# Shaping a minibinder for a Vibrio acetyltransferase, swap by swap

The target is a GCN5 family acetyltransferase from Vibrio.

Target sequence: MNLEEFQESDFDLLIKWIDSDELNYLWGGPAYVFPLTYEQIHSHCSKAEVFPYLLKVNGRHAGFVELYKVTDEQYRICRVFISNAYRGQGLSKSMLMLLIDKARLDFSATKLSLGVFEQNRCFSR

Starting minibinder: MLFRFSITIKTKSLIYEIIPYKADDGKYYVELISSDGFKKRVEAKNESEALEIMVDLAAFIIESYNQ

The predicted pose of the binder on its target:
């Protein structure tokens, strides 16, 4: 399992994954409006605080996650999506370890935060 | 760097903090604190085990809300 930087060539995949008004609202929060579009993704991901990743499992794209810079020391895990093929496989621990390592090693963060409301249904099912 | 790294988990009702530290006795600990006043402290053999305990606690909280 690894995290891969989310790039413009990946936008069509995310649009395909976020395929309903309800899912877009729960996944995207205030950043996005259904239907998800190339322009919306480009605009949001151009922000300096936004660090988007694809989750890969056995060489296949399994999901999406964003690290959002709150301060130089604090990052937030948000906009988590796990594709249906990978839900219910207990990936939470492995994904958390990858995100902690990314935050500590690449960003020198001292705090990592997340919410477990509706996003939890997409995070680790 | 681990001793200056914490995890915060927010739910509808509670805020959890997971905090590693090395105590004055030289031992490593991970403390779980919730906003309702619950506290739990787990001893770790070293920094690597403390990180593993932090991840286990965080995953347990997340998965309890998937039920």
């Amino acid at each position: 399992m690894n995290l891969e930087e989310f790039q413009e060539s990946d936008f069509d995949l995310l649009i395909k994954w976020i395929d309903s008004d309800e899912l877009n609202y729960l996944w995207g929060g205030p950043a996005y409006v259904f239907p998800l579009t190339y322009e919306q993704i480009h605009s949001h991901c151009s922000k300096a605080e936004v660090f988007p990743y694809l989750l890969k499992v056995n060489g296949r794209h399994a999901g999406f996650v964003e690290l959002y810079k709150v301060t130089d020391e604090q990052y937030r895990i948000c906009r988590v999506f796990i594709s249906n093929a990978y839900r219910g496989q207990g990936l939470s621990k492995s994904m958390l370890m990858l995100l902690i390592d990314k935050a500590r090693l690449d960003f020198s963060a001292t705090k990592l935060s997340l919410g477990v409301f509706e996003q939890n249904r997409c995070f680790s099912r | 760097m681990l001793f200056r790294f914490s995890i915060t988990i927010k739910t509808k009702s509670l805020i959890y903090e997971i905090i590693p530290y090395k105590a004055d006795d030289g031992k490593y600990y991970v403390e779980l604190i919730s906003s309702d006043g619950f506290k739990k402290r787990v001893e770790a053999k070293n920094e690597s085990e403390a990180l593993e305990i932090m991840v286990d606690l965080a995953a347990f909280i997340i998965e309890s809300y998937n039920q």

All structures and binding effects described here are computed predictions, with no laboratory measurement behind them.

## 1. F5H

The first variant puts F5H into the binder's first strand, and the result is a large predicted loss. In the starting design, F5 rests among the target's I100, R104, A109, T110 and L112. Histidine stays against R104 and hydrogen-bonds to the backbone of A109, but gives up the rest. The smaller, more polar ring is probably a poor match for this largely hydrophobic patch. The starting sequence remains the working design.

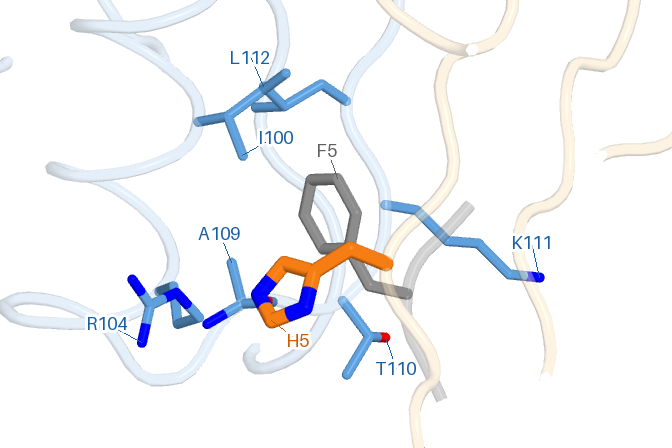
F5H, with the old side chain in gray, the new one in orange, and target residues including I100, R104, A109 and L112 in blue. Throughout, dashed lines are the polar contacts of just the one model drawn; the text counts only contacts that most of the models share.

## 2. A59M

A59M, in the binder's helix, is favored by the calculation. Alanine reaches only the target's K93, whereas methionine lies across S92, K93 and L96 on a target helix. Its long, flexible, nonpolar side chain appears to fill space that a methyl group leaves open. The gain comes even though binder L51 and I62 lose touch with target M97 and L96, respectively. A59M joins the working design.

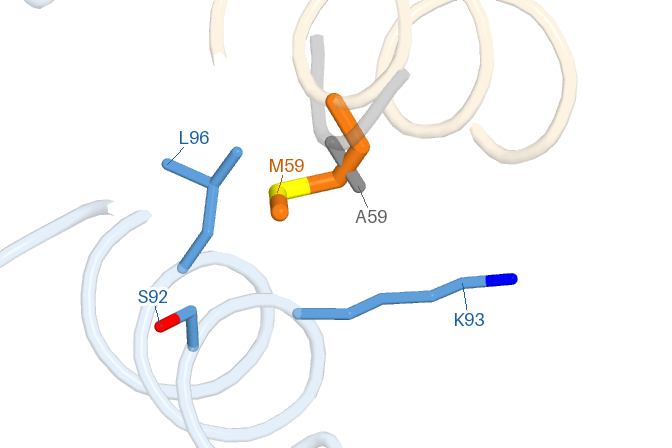
A59M beside target residues S92, K93 and L96.

## 3. F5M

Back on the strand, F5M leaves the prediction essentially unchanged. Methionine lets go of the target's I100 but keeps the ring's other partners: A103, R104 and the stretch from A109 to L112. Set beside the histidine result, this suggests that broad nonpolar coverage matters more here than having a ring. The working design keeps F5.

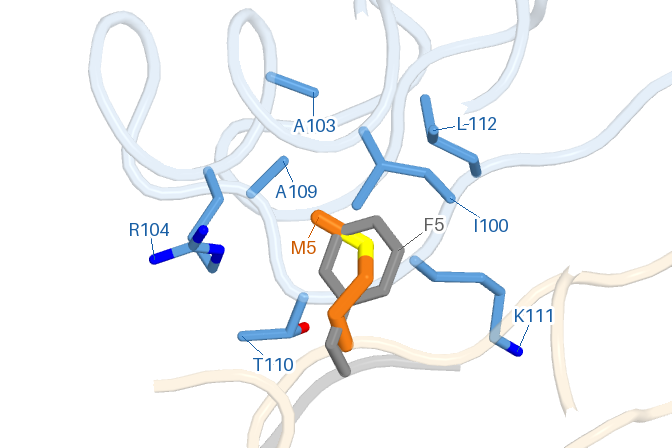
F5M with target I100, A103, R104 and A109 through L112.

## 4. I62S

The helix swap I62S brings a predicted loss. Isoleucine leans on the target's L114 and F123, while serine keeps F123 and trades L114 for V116. All of these neighbors are hydrophobic, so a small side chain with a hydroxyl group likely covers them poorly. New contacts from binder L51 to target M97 and I100 do not make up the difference, and I62 stays.

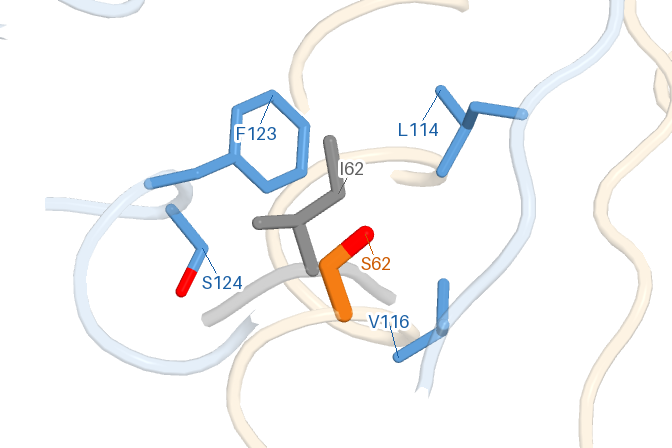
I62S among target residues L114, V116, F123 and S124.

## 5. S6T

S6T adds a methyl group on the first strand and yields a predicted gain. Serine's backbone hydrogen-bonds to the target's T110 and L112. Threonine's pairs with L112 and L114 instead, and the residue also touches S113. The binder has shifted its register, meaning which residues face each other across the paired strands, by two positions. Binder F3 now meets target I100 and R104, while F5 leaves R104, A109 and T110.

Threonine branches at its beta carbon, a shape that suits strands and may encourage this pairing. The working design now carries S6T+A59M.

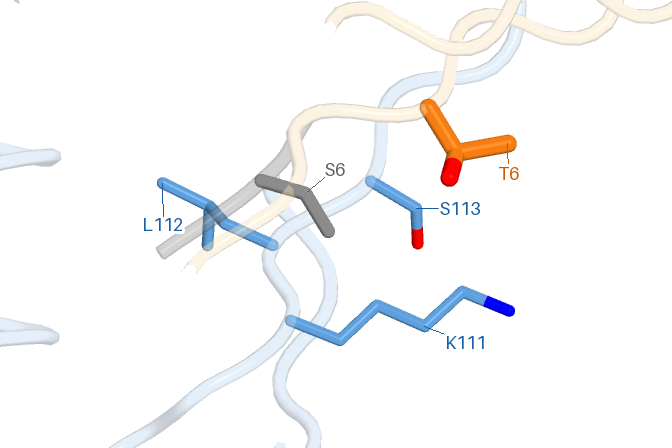
S6T near target K111, L112 and S113, with the old binder laid onto the new pose.

## 6. F3Y

The calculation strongly disfavors F3Y, in the loop ahead of the first strand. In the shifted pose, F3 occupies the target patch that F5 once held: I100, R104, A109, T110 and L112. Tyrosine gains a hydrogen bond to the backbone of A109 but loses I100 and L112. As with F5H, a polar group seems to find a partner at the expense of hydrophobic contact. F3 is retained.

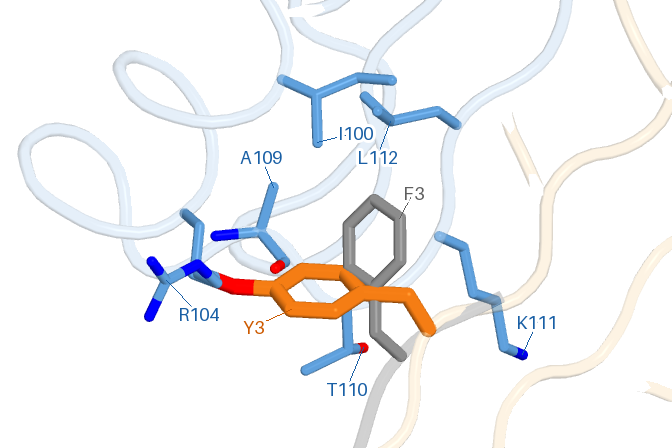
F3Y with target I100, R104 and A109 through L112.

## 7. K10V

K10V, in the loop just past the strand, comes out as a predicted loss. Lysine lies along the target's G115 and F117 and makes a backbone hydrogen bond with V116. Valine bonds through its backbone to L114 and V116 but loses the G115 and F117 contacts, perhaps because it is too short. The pose also shifts, with binder F5 returning to target R104 and A109 as F3 leaves I100 and A109. The working design keeps K10.

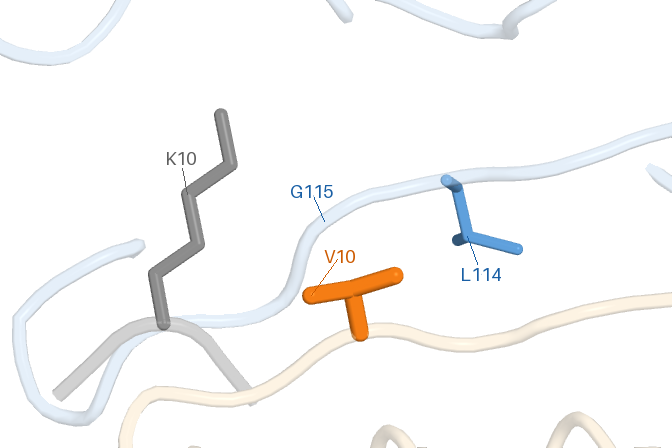
K10V next to target L114 and G115, with the old binder overlaid on the new pose.

## 8. T8V

With T8V, on the first strand, predicted binding holds steady. Both residues form backbone hydrogen bonds with the target's L114 and V116. Valine has nearly the same branched shape as threonine, so the hydroxyl looks dispensable where the main chain does the pairing. The swap is not carried forward.

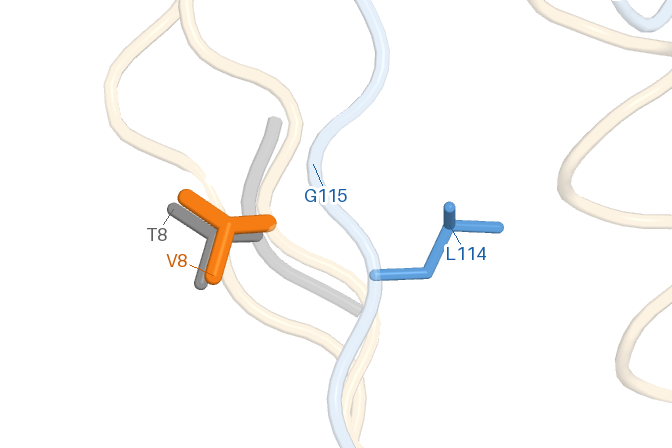
T8V alongside target L114 and G115.

## 9. I7L

The neighboring strand swap I7L is neither favored nor disfavored by the calculation. Isoleucine only grazes the target's L114 and V116, while leucine settles against L112. The pose moves as well: binder F5 regains target R104, A109 and T110, and F3 withdraws from I100 and R104. This resembles the earlier arrangement yet has no clear cost, so pose alone does not explain the outcomes. I7 stays.

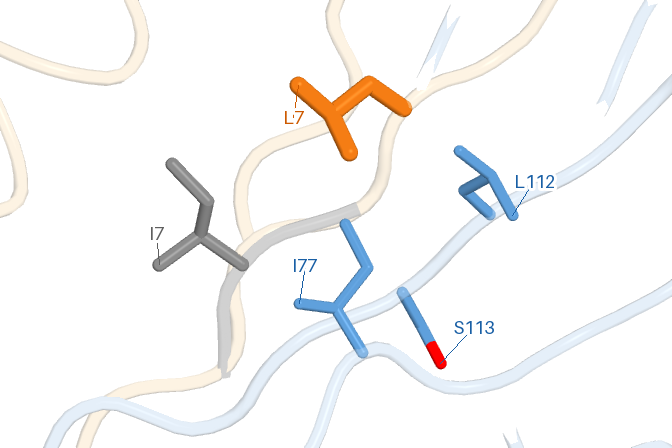
I7L with target I77, L112 and S113, the old binder superimposed on the new pose.

## 10. F3M

A predicted loss follows the loop swap F3M. Methionine still reaches the target's I100, R104, T110 and L112, but misses A109, and binder L2 comes away from target T110. The penalty is smaller than for tyrosine. Together, the two variants suggest that this position does best with a side chain that is both nonpolar and broad, and the working design holds on to phenylalanine.

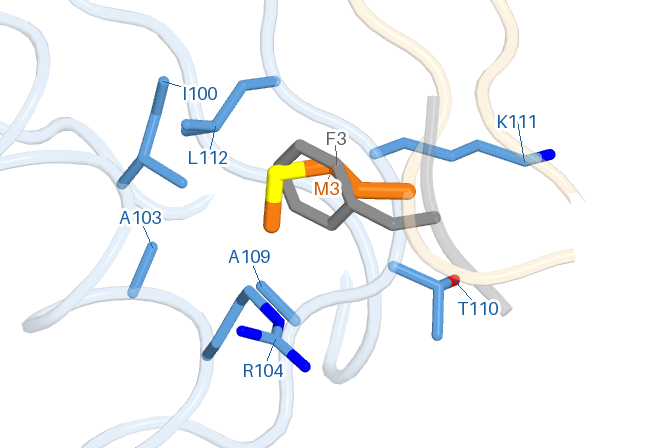
F3M amid target residues including I100, R104, A109 and L112.

## 11. K12R

K12R, in the loop after the strand, makes no real difference to the prediction. Lysine rests against the target's E118, and arginine turns that contact into a salt bridge. Charge pairs have to compete with water, which may be why this one adds so little. K12 remains.

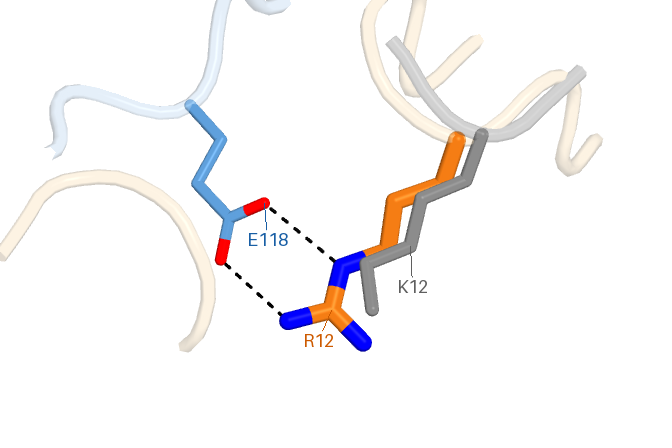
K12R and the target's E118.

## 12. S48R

On the helix, S48R gives neither a predicted gain nor a loss. Serine has no consistent partner on the target, whereas arginine stretches to M97 and forms a salt bridge with D101. Meanwhile, binder F5 loses its contact with target I100. These changes may offset each other, or the new contacts may simply be worth little. The swap is left out.

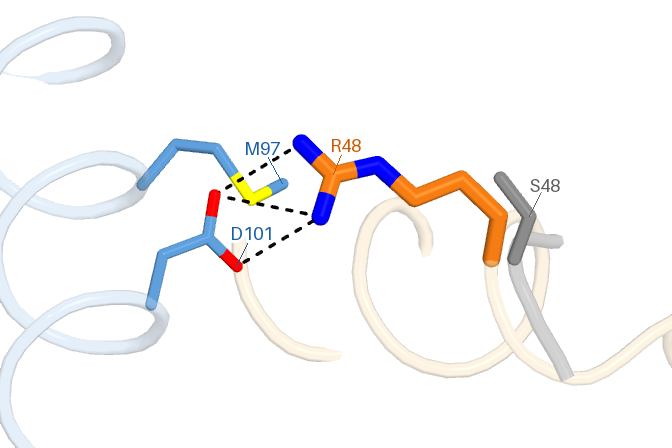
S48R with target M97 and D101.

## 13. K12Y

The calculation puts the loop swap K12Y about level with the working design. Tyrosine gives up lysine's contact with the target's E118 and finds no lasting replacement. Nearby, binder K10 and T11 lose hydrogen bonds to target V116 and E118, while binder N66 gains one to the backbone of target N120. Since neither arginine nor tyrosine moves the outcome, position 12 appears to contribute little, and it stays lysine.

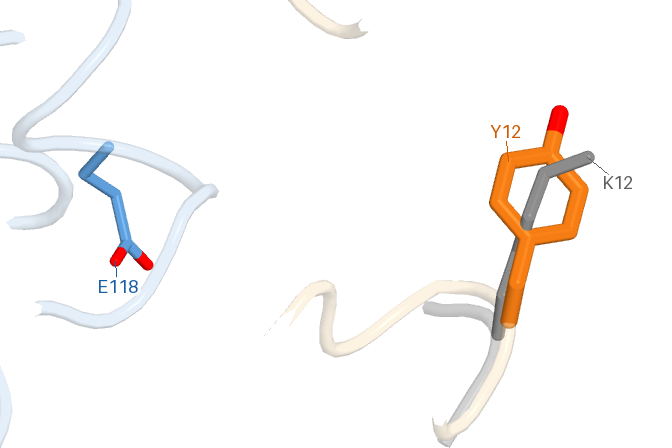
K12Y shown with target E118.

## 14. F5L

F5L, on the strand, is neutral in the calculation. Since the register shift, F5 has sat among the target's I77, L96, I100 and L112. Leucine keeps only L112, while binder I7 picks up target L114. The thinner contacts might suggest a penalty, so they do not readily explain the result, though leucine does preserve the position's hydrophobic character. F5 is kept.

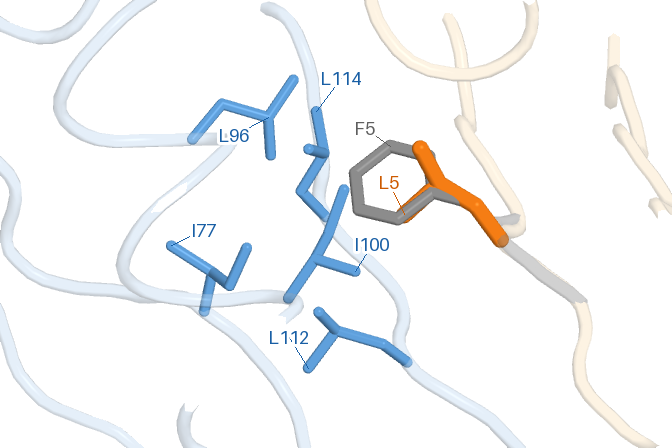
F5L among target I77, L96, I100, L112 and L114.

## 15. D56S

Predicted binding is about the same after D56S in the helix. Aspartate forms a salt bridge with the target's K93, and serine replaces it with a hydrogen bond to the same residue. A neutral polar partner seems sufficient, although new contacts from binder E52 and N66 to target M97 and S124 could also compensate. The working design retains D56.

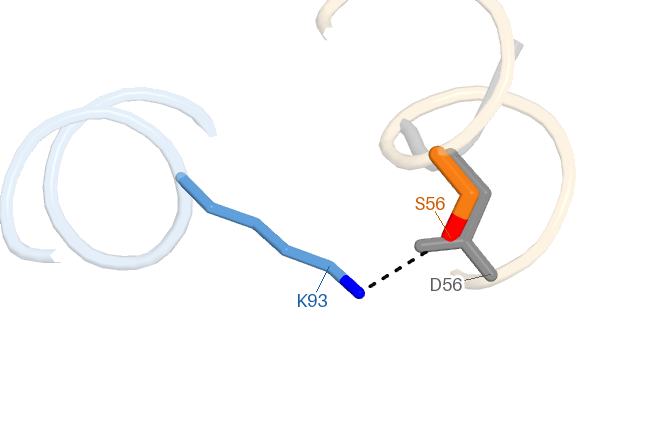
D56S beside the target's K93.

## 16. Y65F

Y65F removes a hydroxyl near the end of the helix, with no appreciable predicted effect. Tyrosine lies against the target's E118, while phenylalanine merely brushes V116 and F117. The E118 contact is therefore probably a minor part of the interface. Y65 stays in place.

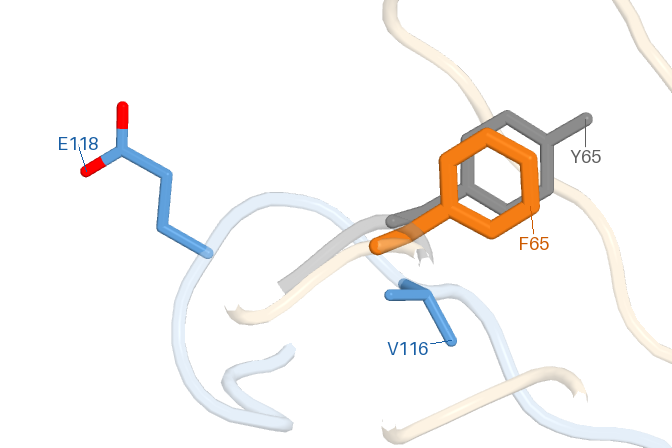
Y65F with target V116 and E118.

## 17. T6F

The strand swap T6F is disfavored by the calculation. Backbone pairing at this position slips from the target's L112 and L114 back to T110 and L112, as it was with serine, and the ring meets K111 where threonine met S113. Binder F3 loses target I100 and R104. Neither serine nor phenylalanine is beta-branched, which supports the idea that threonine helps through its shape more than its added size. T6 is kept.

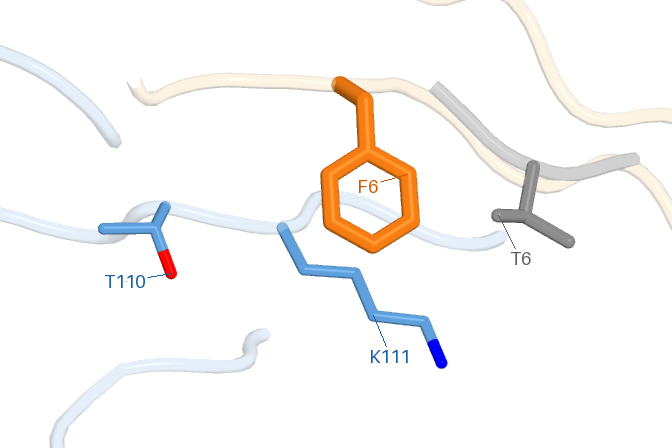
T6F near target T110 and K111, with the old binder laid onto the new pose.

## 18. E52Y

E52Y, on the helix, leaves the prediction about where it was. Glutamate makes only glancing contact with the target's M97. Tyrosine instead lies against K93 and hydrogen-bonds to it, while binder T11 loses its hydrogen bond to target E118. Binder V55, D56 and M59 already engage K93, so another partner may be redundant. The swap is not adopted.

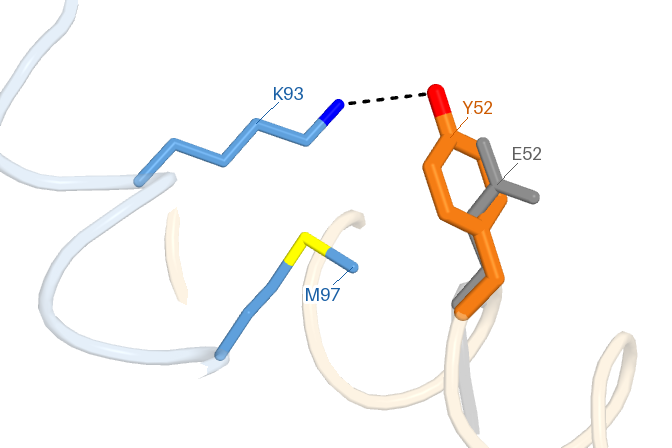
E52Y with target K93 and M97.

## What this target wants from a binder

The best design overall is S6T+A59M, a large predicted gain over the start, with a confidently modelled interface.

Final sequence: MLFRFTITIKTKSLIYEIIPYKADDGKYYVELISSDGFKKRVEAKNESEALEIMVDLAMFIIESYNQ

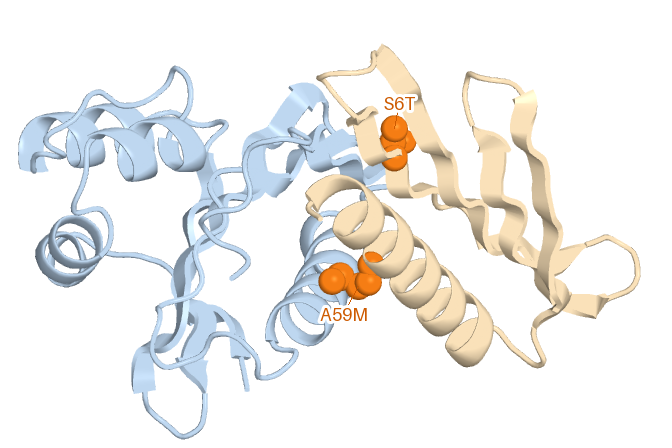
The final complex, with the target in pale blue, the binder in pale orange, and the changed side chains T6 and M59 as orange spheres.

The predictions favor a binder that pairs a strand with the target's T110 to V116 stretch, here through the backbones of binder R4, T6, T8 and K10. Threonine is the best residue tried at position 6, plausibly for its small, branched shape, and position 8 accepts threonine or valine. At position 10, lysine reaches target G115 and F117 and is preferred to valine.

Hydrophobic side chains appear to carry much of the rest. The calculation favors phenylalanine at binder position 3 for the target patch around I100, A109 and L112, and a sizable nonpolar residue at position 5. On the binder's helix, it prefers a long methionine at 59 against target S92, K93 and L96, and a hydrophobic isoleucine at 62 against target L114.

The main thing to avoid is polarity at positions 3, 5 and 62. The largest predicted losses come from trading hydrophobic contact for a hydrogen bond to the backbone of target A109. By contrast, adding or removing salt bridges and other contacts at binder positions 12, 48, 52, 56 and 65 makes little predicted difference. Finally, a swap in or near the strand can move the whole binder, so check which side chain covers the hydrophobic patch after each change.